# Mutating a minibinder against ribosomal protein bL17

The target is the bacterial large ribosomal subunit protein bL17.

Target sequence: MRHKSSKLGFGKSAAYRKALMRELAASLVLHEKIETTVTKAKALRPYAERLVTLAKVDSVAARRKADRSIARKPALKKLFEVIGPKYKNRPGGYLRIRKTGQRAGDSGEQAIISFV

Starting binder sequence: DNIIRMESKFINYKGKDYLVFITYDDEGNYELYLYGPPPVRGKVNSKEELEEKLKELVEEYVKKYE

Computed backbone of the complex, before any changes:
């Protein structure tokens, strides 16, 4: 534990982290390539890969489950209608992370996360 | 290639911090998402208007839900 991180509301709450992951997943699905910090990209990759795996079989139950984990209806639609089918025959590894260097001084190291 | 970037930012308003996610491109198109809950969204198409819109988004949220 390092003291500087506490300025984000006494550490990050589970609700904050969930909201962040939902929005990052939506951005990733809609744009298929996004840049964010390495820390966020590494957390996003397993989260988004589970969503892709879920989307391989399109059902009401699968859409309801995914809706809890990805923000915005257009992203949910694209996940099931485009992304899931595209990767249906790939057993995993749908996303890659490439580091792009440090942004503006004290910002965290940046990375691009994208679909393969 | 058009790379989309996402940042998160706390906006202080009347002594309380509000979490806003900012998604943007190199053309100055910004999508704003105030966590809430409930969530509130906004858009701006220029960096010059960004700070004013962030303040407006928080003010509208506070007026409606607090």
């Amino acid at each position: 534990m390092r003291h500087k991180s506490s300025k984000l509301g006494f550490g990050k709450s589970a609700a904050y982290r969930k909201a962040l992951m939902r929005e990052l997943a939506a951005s990733l699905v809609l744009h298929e390539k996004i840049e964010t910090t390495v820390t966020k990209a590494k957390a996003l990759r397993p989260y988004a890969e589970r969503l892709v795996t879920l989307a391989k079989v399109d059902s009401v139950a699968a859409r309801r489950k995914a809706d809890r984990s990805i923000a915005r209806k257009p992203a949910l639609k694209k996940l099931f209608e485009v992304i899931g089918p595209k990767y249906k025959n790939r057993p995993g590894g749908y996303l890659r992370i490439r580091k792009t260097g440090q942004r503006a001084g004290d910002s965290g190291e940046q990375a691009i996360i994208s679909f393969v | 290639d058009n790379i989309i970037r996402m940042e998160s930012k706390f906006i202080n308003y009347k002594g309380k911090d509000y979490l806003v996610f900012i998604t943007y491109d190199d053309e100055g198109n910004y999508e704003l998402y105030l966590y809430g809950p409930p969530p509130v969204r906004g858009k701006v198409n220029s960096k010059e208007e960004l700070e004013e819109k962030l303040k407006e988004l928080v003010e509208e949220y506070v007026k409606k839900y607090e």

Every structure and change in binding described here is a prediction, not a measurement.

## Glutamate 31 to tyrosine

Does mutating the binder's glutamate 31 to tyrosine gain affinity? No, predicted affinity is about the same.

Glu31, on the binder's third strand, forms a salt bridge with target Arg72, whereas tyrosine finds no lasting partner. The bridge seems dispensable here. The starting sequence remains the parent, the best design so far and the basis of the next trial.

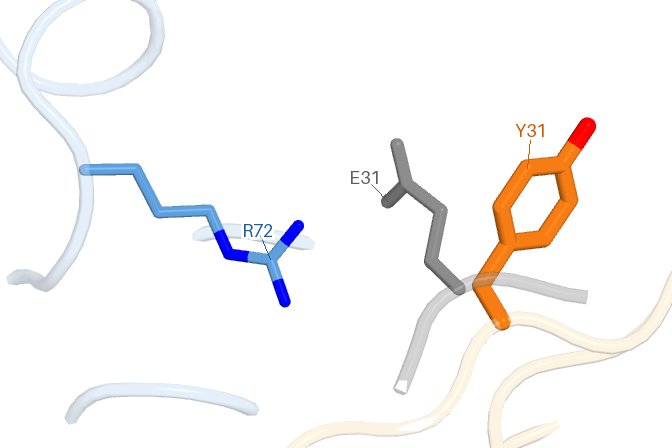
Glutamate 31 to tyrosine near target Arg72, with the old side chain gray, the new one orange and the target blue. Dashes in these pictures mark polar contacts in a single prediction; the text follows the consensus of the predictions, so the two can differ.

## Serine 8 to proline

Will the serine 8 to proline variant bind worse? No, it is predicted to bind better.

Ser8, on the first strand, only grazes target Lys40. Proline rests against Tyr16 and Leu20 on a target helix. Covering this nonpolar patch probably outweighs the loss of a backbone hydrogen bond between binder Met6 and target Glu35. The mutation is carried forward.

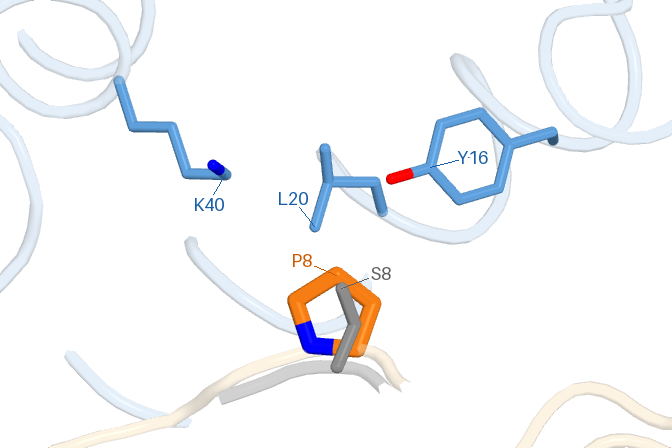
Serine 8 to proline, with target Tyr16, Leu20 and Lys40.

## Phenylalanine 10 to tyrosine

Does phenylalanine 10 to tyrosine make a weaker binder? Yes, weaker in the prediction.

Binder Phe10, on the first strand, lies against target Gly11 and Tyr16. Tyrosine keeps the Tyr16 contact and hydrogen-bonds to the Gly11 backbone, but that bond may not repay the cost of stripping water from the hydroxyl. The parent keeps phenylalanine.

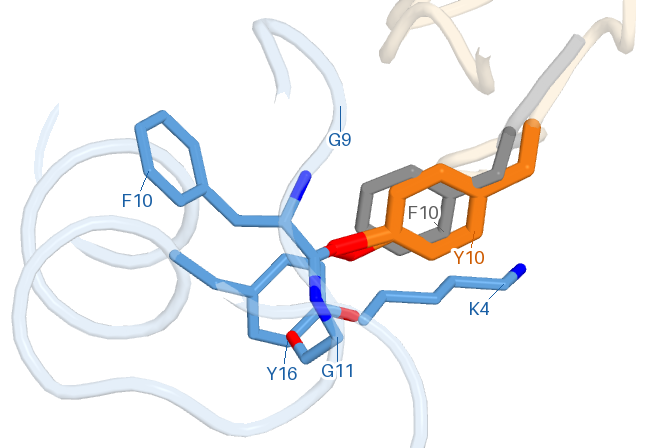
Phenylalanine 10 to tyrosine, with target residues including Gly11 and Tyr16.

## Tyrosine 35 to glutamate

Does tyrosine 35 to glutamate weaken binding? No, it strengthens predicted binding.

This binder loop residue trades a contact with target Ala19 for a salt bridge with target Arg22, so charge pairing plausibly helps. Binder Tyr33 also settles against target Arg72. This variant becomes the parent.

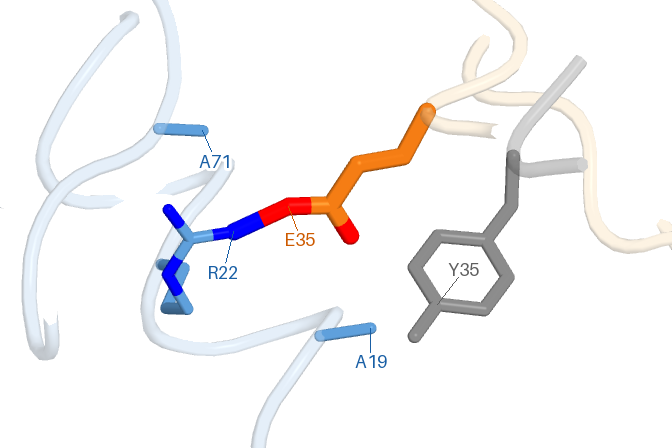
Tyrosine 35 to glutamate, with target Ala19, Arg22 and Ala71.

## Arginine 5 to lysine and glutamate 7 to lysine

With arginine 5 to lysine and glutamate 7 to lysine, is binding increased, decreased or unchanged? Predicted binding is greatly decreased.

On the first strand, Lys5 retains arginine's salt bridge with target Glu35 but sits near the positive target Arg103. Position 7 has no stable contact before or after. Repulsion may contribute, though this trial cannot separate the mutations. Neither is kept.

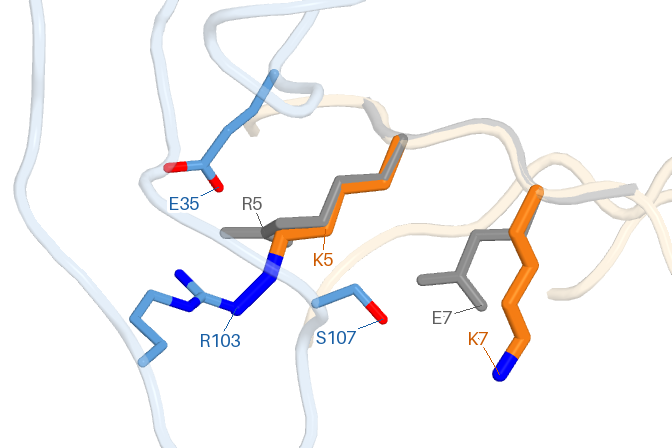
Arginine 5 and glutamate 7 to lysine, with target Glu35, Arg103 and Ser107.

## Methionine 6 to tyrosine

Is methionine 6 to tyrosine a gain-of-affinity mutation? No, it sharply reduces predicted affinity.

Met6, on the first strand, nestles against Glu23 and Leu24 of the target helix. The tyrosine variant cannot be placed reliably, perhaps because a rigid ring does not fit where a flexible chain does. Methionine stays.

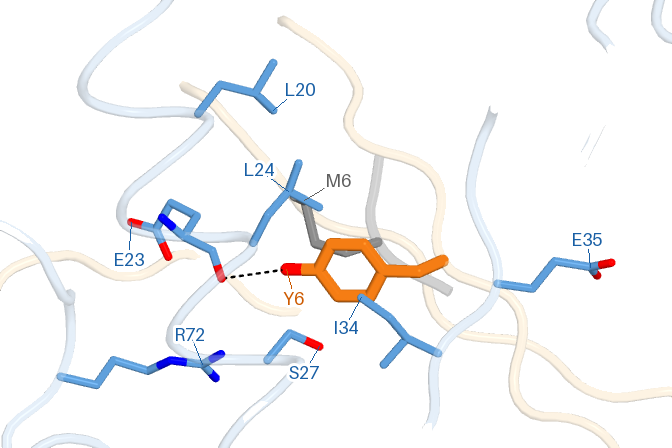
Methionine 6 to tyrosine, with target residues including Glu23 and Leu24.

## Phenylalanine 21 to isoleucine

Will the phenylalanine 21 to isoleucine variant bind worse? Yes, it is expected to bind far worse.

From the second strand, Phe21 covers target Ala19, Leu20 and Glu23. With isoleucine, no dependable binding arrangement emerges. The smaller, branched side chain probably cannot span that surface, and the ring is retained.

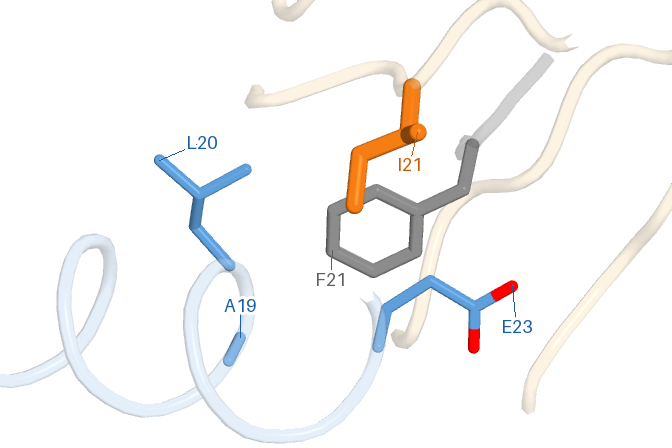
Phenylalanine 21 to isoleucine, with target Ala19, Leu20 and Glu23.

## Methionine 6 to serine and lysine 9 to leucine

Do methionine 6 to serine and lysine 9 to leucine make a weaker binder? Yes, the prediction is much weaker binding.

The variant's position on the target is uncertain. In the parent's first strand, Met6 touches target Glu23 and Leu24, while Lys9 has no regular partner. That makes the small, polar serine the likelier cause, though it is not tested alone. Both mutations are dropped.

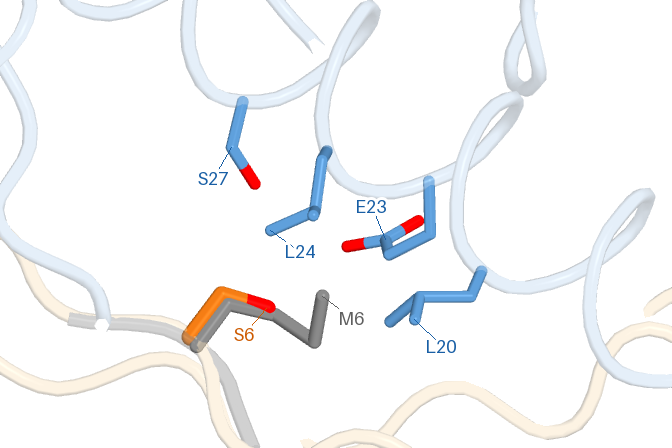
Methionine 6 to serine, with target Leu20, Glu23, Leu24 and Ser27.

## Glutamate 7 to phenylalanine and glutamate 31 to lysine

Do glutamate 7 to phenylalanine and glutamate 31 to lysine weaken binding? Yes, computed binding falls steeply.

In the parent, Glu7 has no consistent target contact and Glu31 pairs with target Arg72. Lysine might repel that arginine, but with paired mutations and no trustworthy structure, the cause stays open. The parent is unchanged.

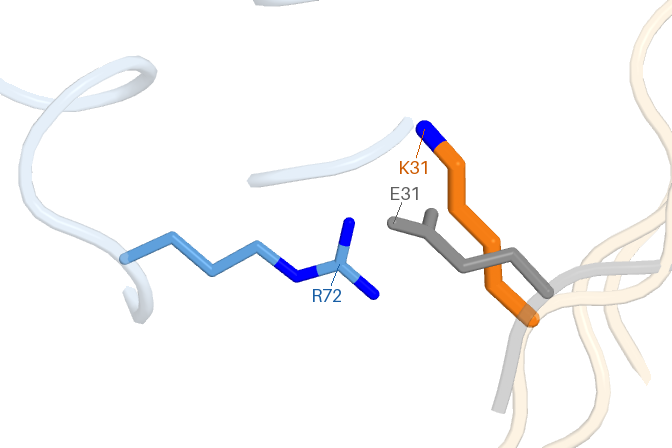
Glutamate 31 to lysine, with target Arg72.

## Glutamate 31 to valine

Does glutamate 31 to valine leave binding increased, decreased or unchanged? Greatly decreased, according to the prediction.

Valine cannot form the salt bridge with target Arg72, and the variant has no convincing placement. Yet tyrosine gave up that bridge harmlessly in the starting design, so the contacts alone do not explain this result. Glu31 stays.

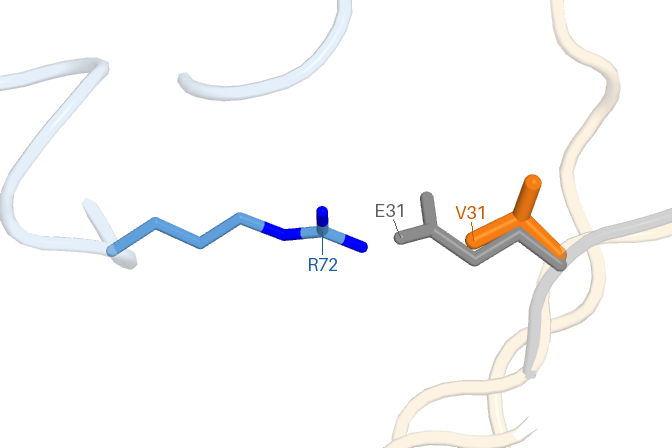
Glutamate 31 to valine, overlaid on the parent's pose, with target Arg72.

## Proline 8 to tyrosine

Does proline 8 to tyrosine gain affinity? No, modelled affinity is far lower.

The binder's compact Pro8 fits against target Tyr16 and Leu20, whereas tyrosine leaves the complex poorly defined. Given the serine comparison, this site seems to prefer something both small and nonpolar. Proline is kept.

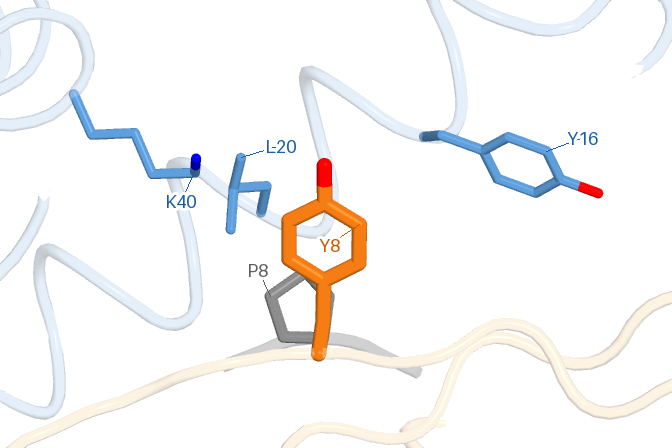
Proline 8 to tyrosine, with target Tyr16, Leu20 and Lys40.

## Threonine 23 to glutamate and tyrosine 33 to threonine

Will a variant with threonine 23 to glutamate and tyrosine 33 to threonine bind worse? No, its predicted binding is better.

Thr23, on the second strand, only brushes the target. The longer glutamate hydrogen-bonds to target Ser27 and His31, leans on His31 and forms a salt bridge with target Arg72. On the third strand, Tyr33 lies against target Glu23 and Arg72, while threonine merely skims the former.

Binder Glu31 and Glu35 lose their salt bridges with target Arg72 and Arg22, respectively. The new polar network plausibly outweighs these losses, but neither mutation is tested alone. Both pass into the new parent.

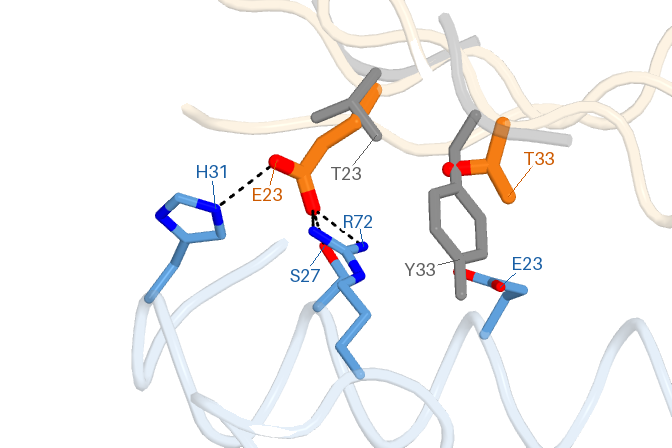
Threonine 23 to glutamate and tyrosine 33 to threonine, with target Glu23, Ser27, His31 and Arg72.

## Methionine 6 to valine and glutamate 31 to methionine

Do methionine 6 to valine and glutamate 31 to methionine make a weaker binder? Yes, it is predicted to be weaker.

Val6 keeps target Leu24, exchanges target Glu23 for Ile34, and adds backbone hydrogen bonds to target Glu35 and Thr36. Position 31 hardly reaches target Arg72 either way. Binder Ile4 loses target Ile34 and binder Glu23 loses target His31, which may outweigh the gains. The parent stands.

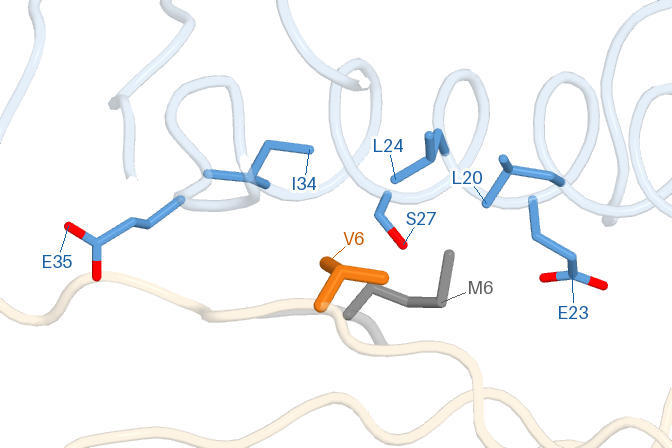
Methionine 6 to valine, with target residues including Glu23, Leu24, Ile34 and Glu35.

## Arginine 5 to lysine

Does arginine 5 to lysine alone weaken binding? Yes, in the prediction it does.

Both side chains form a salt bridge with target Glu35, but only arginine also lies against target Arg103, as flat guanidinium groups can despite their like charges. The binder's Ile4 and Glu23 also lose target Ile34 and His31, respectively. Positive charge alone seems insufficient, and arginine stays.

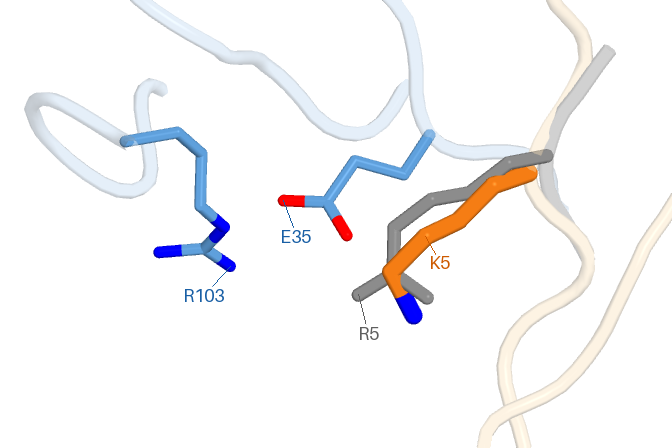
Arginine 5 to lysine, with target Glu35 and Arg103.

## Arginine 5 to proline

Is binding increased, decreased or unchanged by arginine 5 to proline? Computed binding is severely decreased.

No reliable complex emerges. Proline cannot replace the salt bridge with target Glu35, and it may distort the strand just where binder Ile4 hydrogen-bonds to the target backbone. The mutation is discarded.

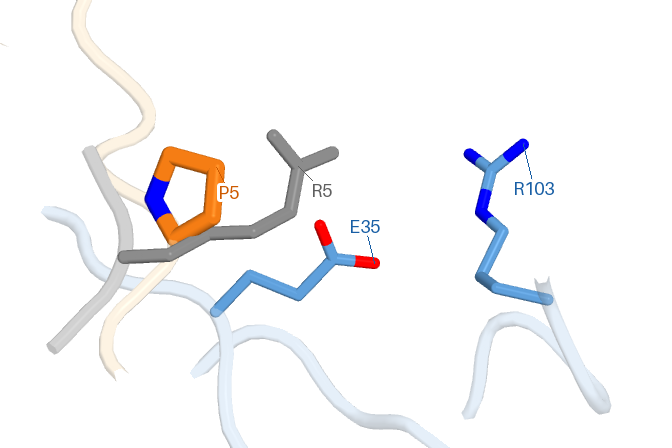
Arginine 5 to proline, with target Glu35 and Arg103.

## Arginine 5 to asparagine

Is arginine 5 to asparagine a gain-of-affinity mutation? No, predicted affinity drops by a wide margin.

Asparagine still touches target Glu35 but loses the salt bridge and the contact with target Arg103. New backbone hydrogen bonds from binder Met6 apparently do not compensate. Both reach and charge seem to matter, and Arg5 remains.

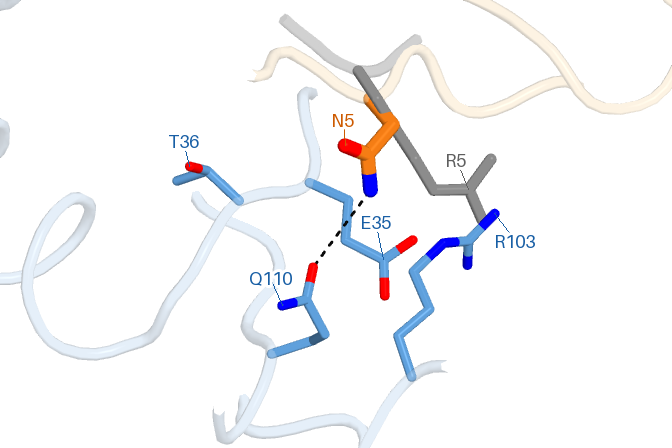
Arginine 5 to asparagine, with target Glu35, Thr36, Arg103 and Gln110.

## Methionine 6 to valine

Will the variant with only methionine 6 to valine bind worse? Yes, it is predicted to bind far worse.

Valine again contacts target Leu24 and Ile34 and bonds to the target Glu35 backbone, but loses target Glu23, suggesting that methionine's length matters. The loss is milder when Met31 accompanies valine, for reasons the contacts leave unclear. Met6 is retained.

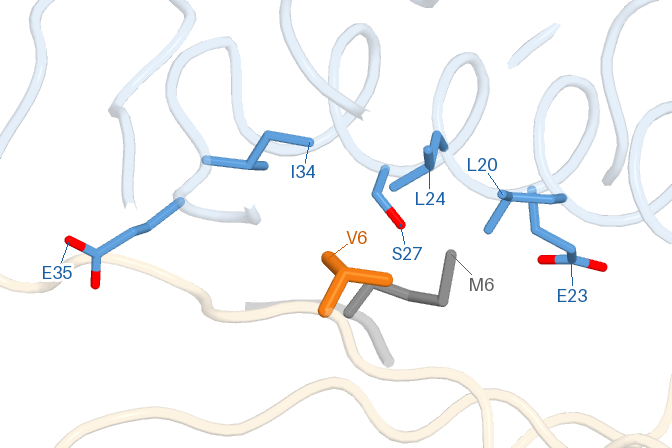
Methionine 6 to valine, with target residues including Glu23, Leu24 and Ile34.

## Isoleucine 3 to tyrosine

Does isoleucine 3 to tyrosine make a weaker binder? Yes, modelled binding is weaker.

In the binder's opening loop, Ile3 touches target Lys33. Tyrosine keeps that contact and adds target Ile112, while binder Glu23 no longer leans on target His31. These shifts offer no clear explanation, and the mutation is not kept.

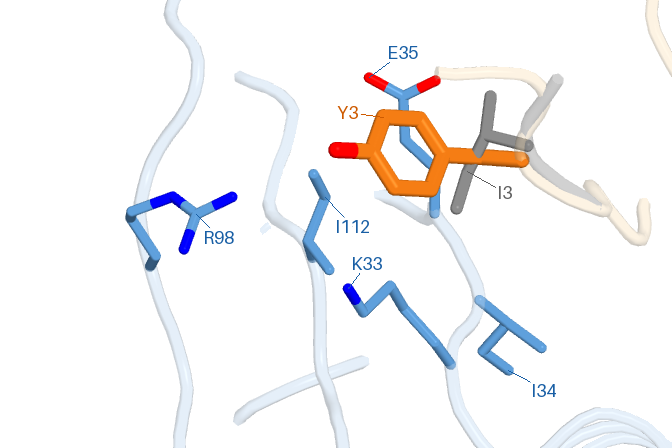
Isoleucine 3 to tyrosine, with target residues including Lys33 and Ile112.

## The final design and what bL17 wants

The best design combines serine 8 to proline, tyrosine 35 to glutamate, threonine 23 to glutamate and tyrosine 33 to threonine. It is predicted to bind far better than the starting design, with a confidently modelled interface.

Final binder sequence: DNIIRMEPKFINYKGKDYLVFIEYDDEGNYELTLEGPPPVRGKVNSKEELEEKLKELVEEYVKKYE

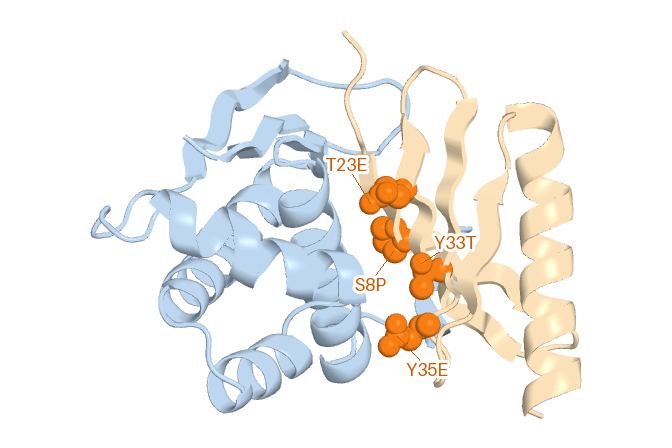
The final complex, with the target pale blue, the binder pale orange and the mutated side chains as orange spheres.

The predictions favor closely fitted nonpolar side chains along the target helix from Tyr16 to Leu24. On the binder, that means a long, flexible Met6, a compact Pro8 and phenylalanines at 10 and 21, with Leu19 also touching target Tyr16.

Around this core, they favor binder Arg5 paired with target Glu35, beside the backbone hydrogen bond from binder Ile4. They also favor binder Glu23, introduced with Thr33, reaching target Ser27, His31 and Arg72. Binder Arg41 pairs with target Glu23 but is untested. Glutamate is preferred to tyrosine at binder position 35, although its salt bridge is absent from the final model.

The predictions argue against replacing binder Arg5, shortening Met6, putting tyrosine at 3, 6, 8 or 10, trading Phe21 for isoleucine, or placing valine at 31. An added contact does not by itself mean better predicted binding.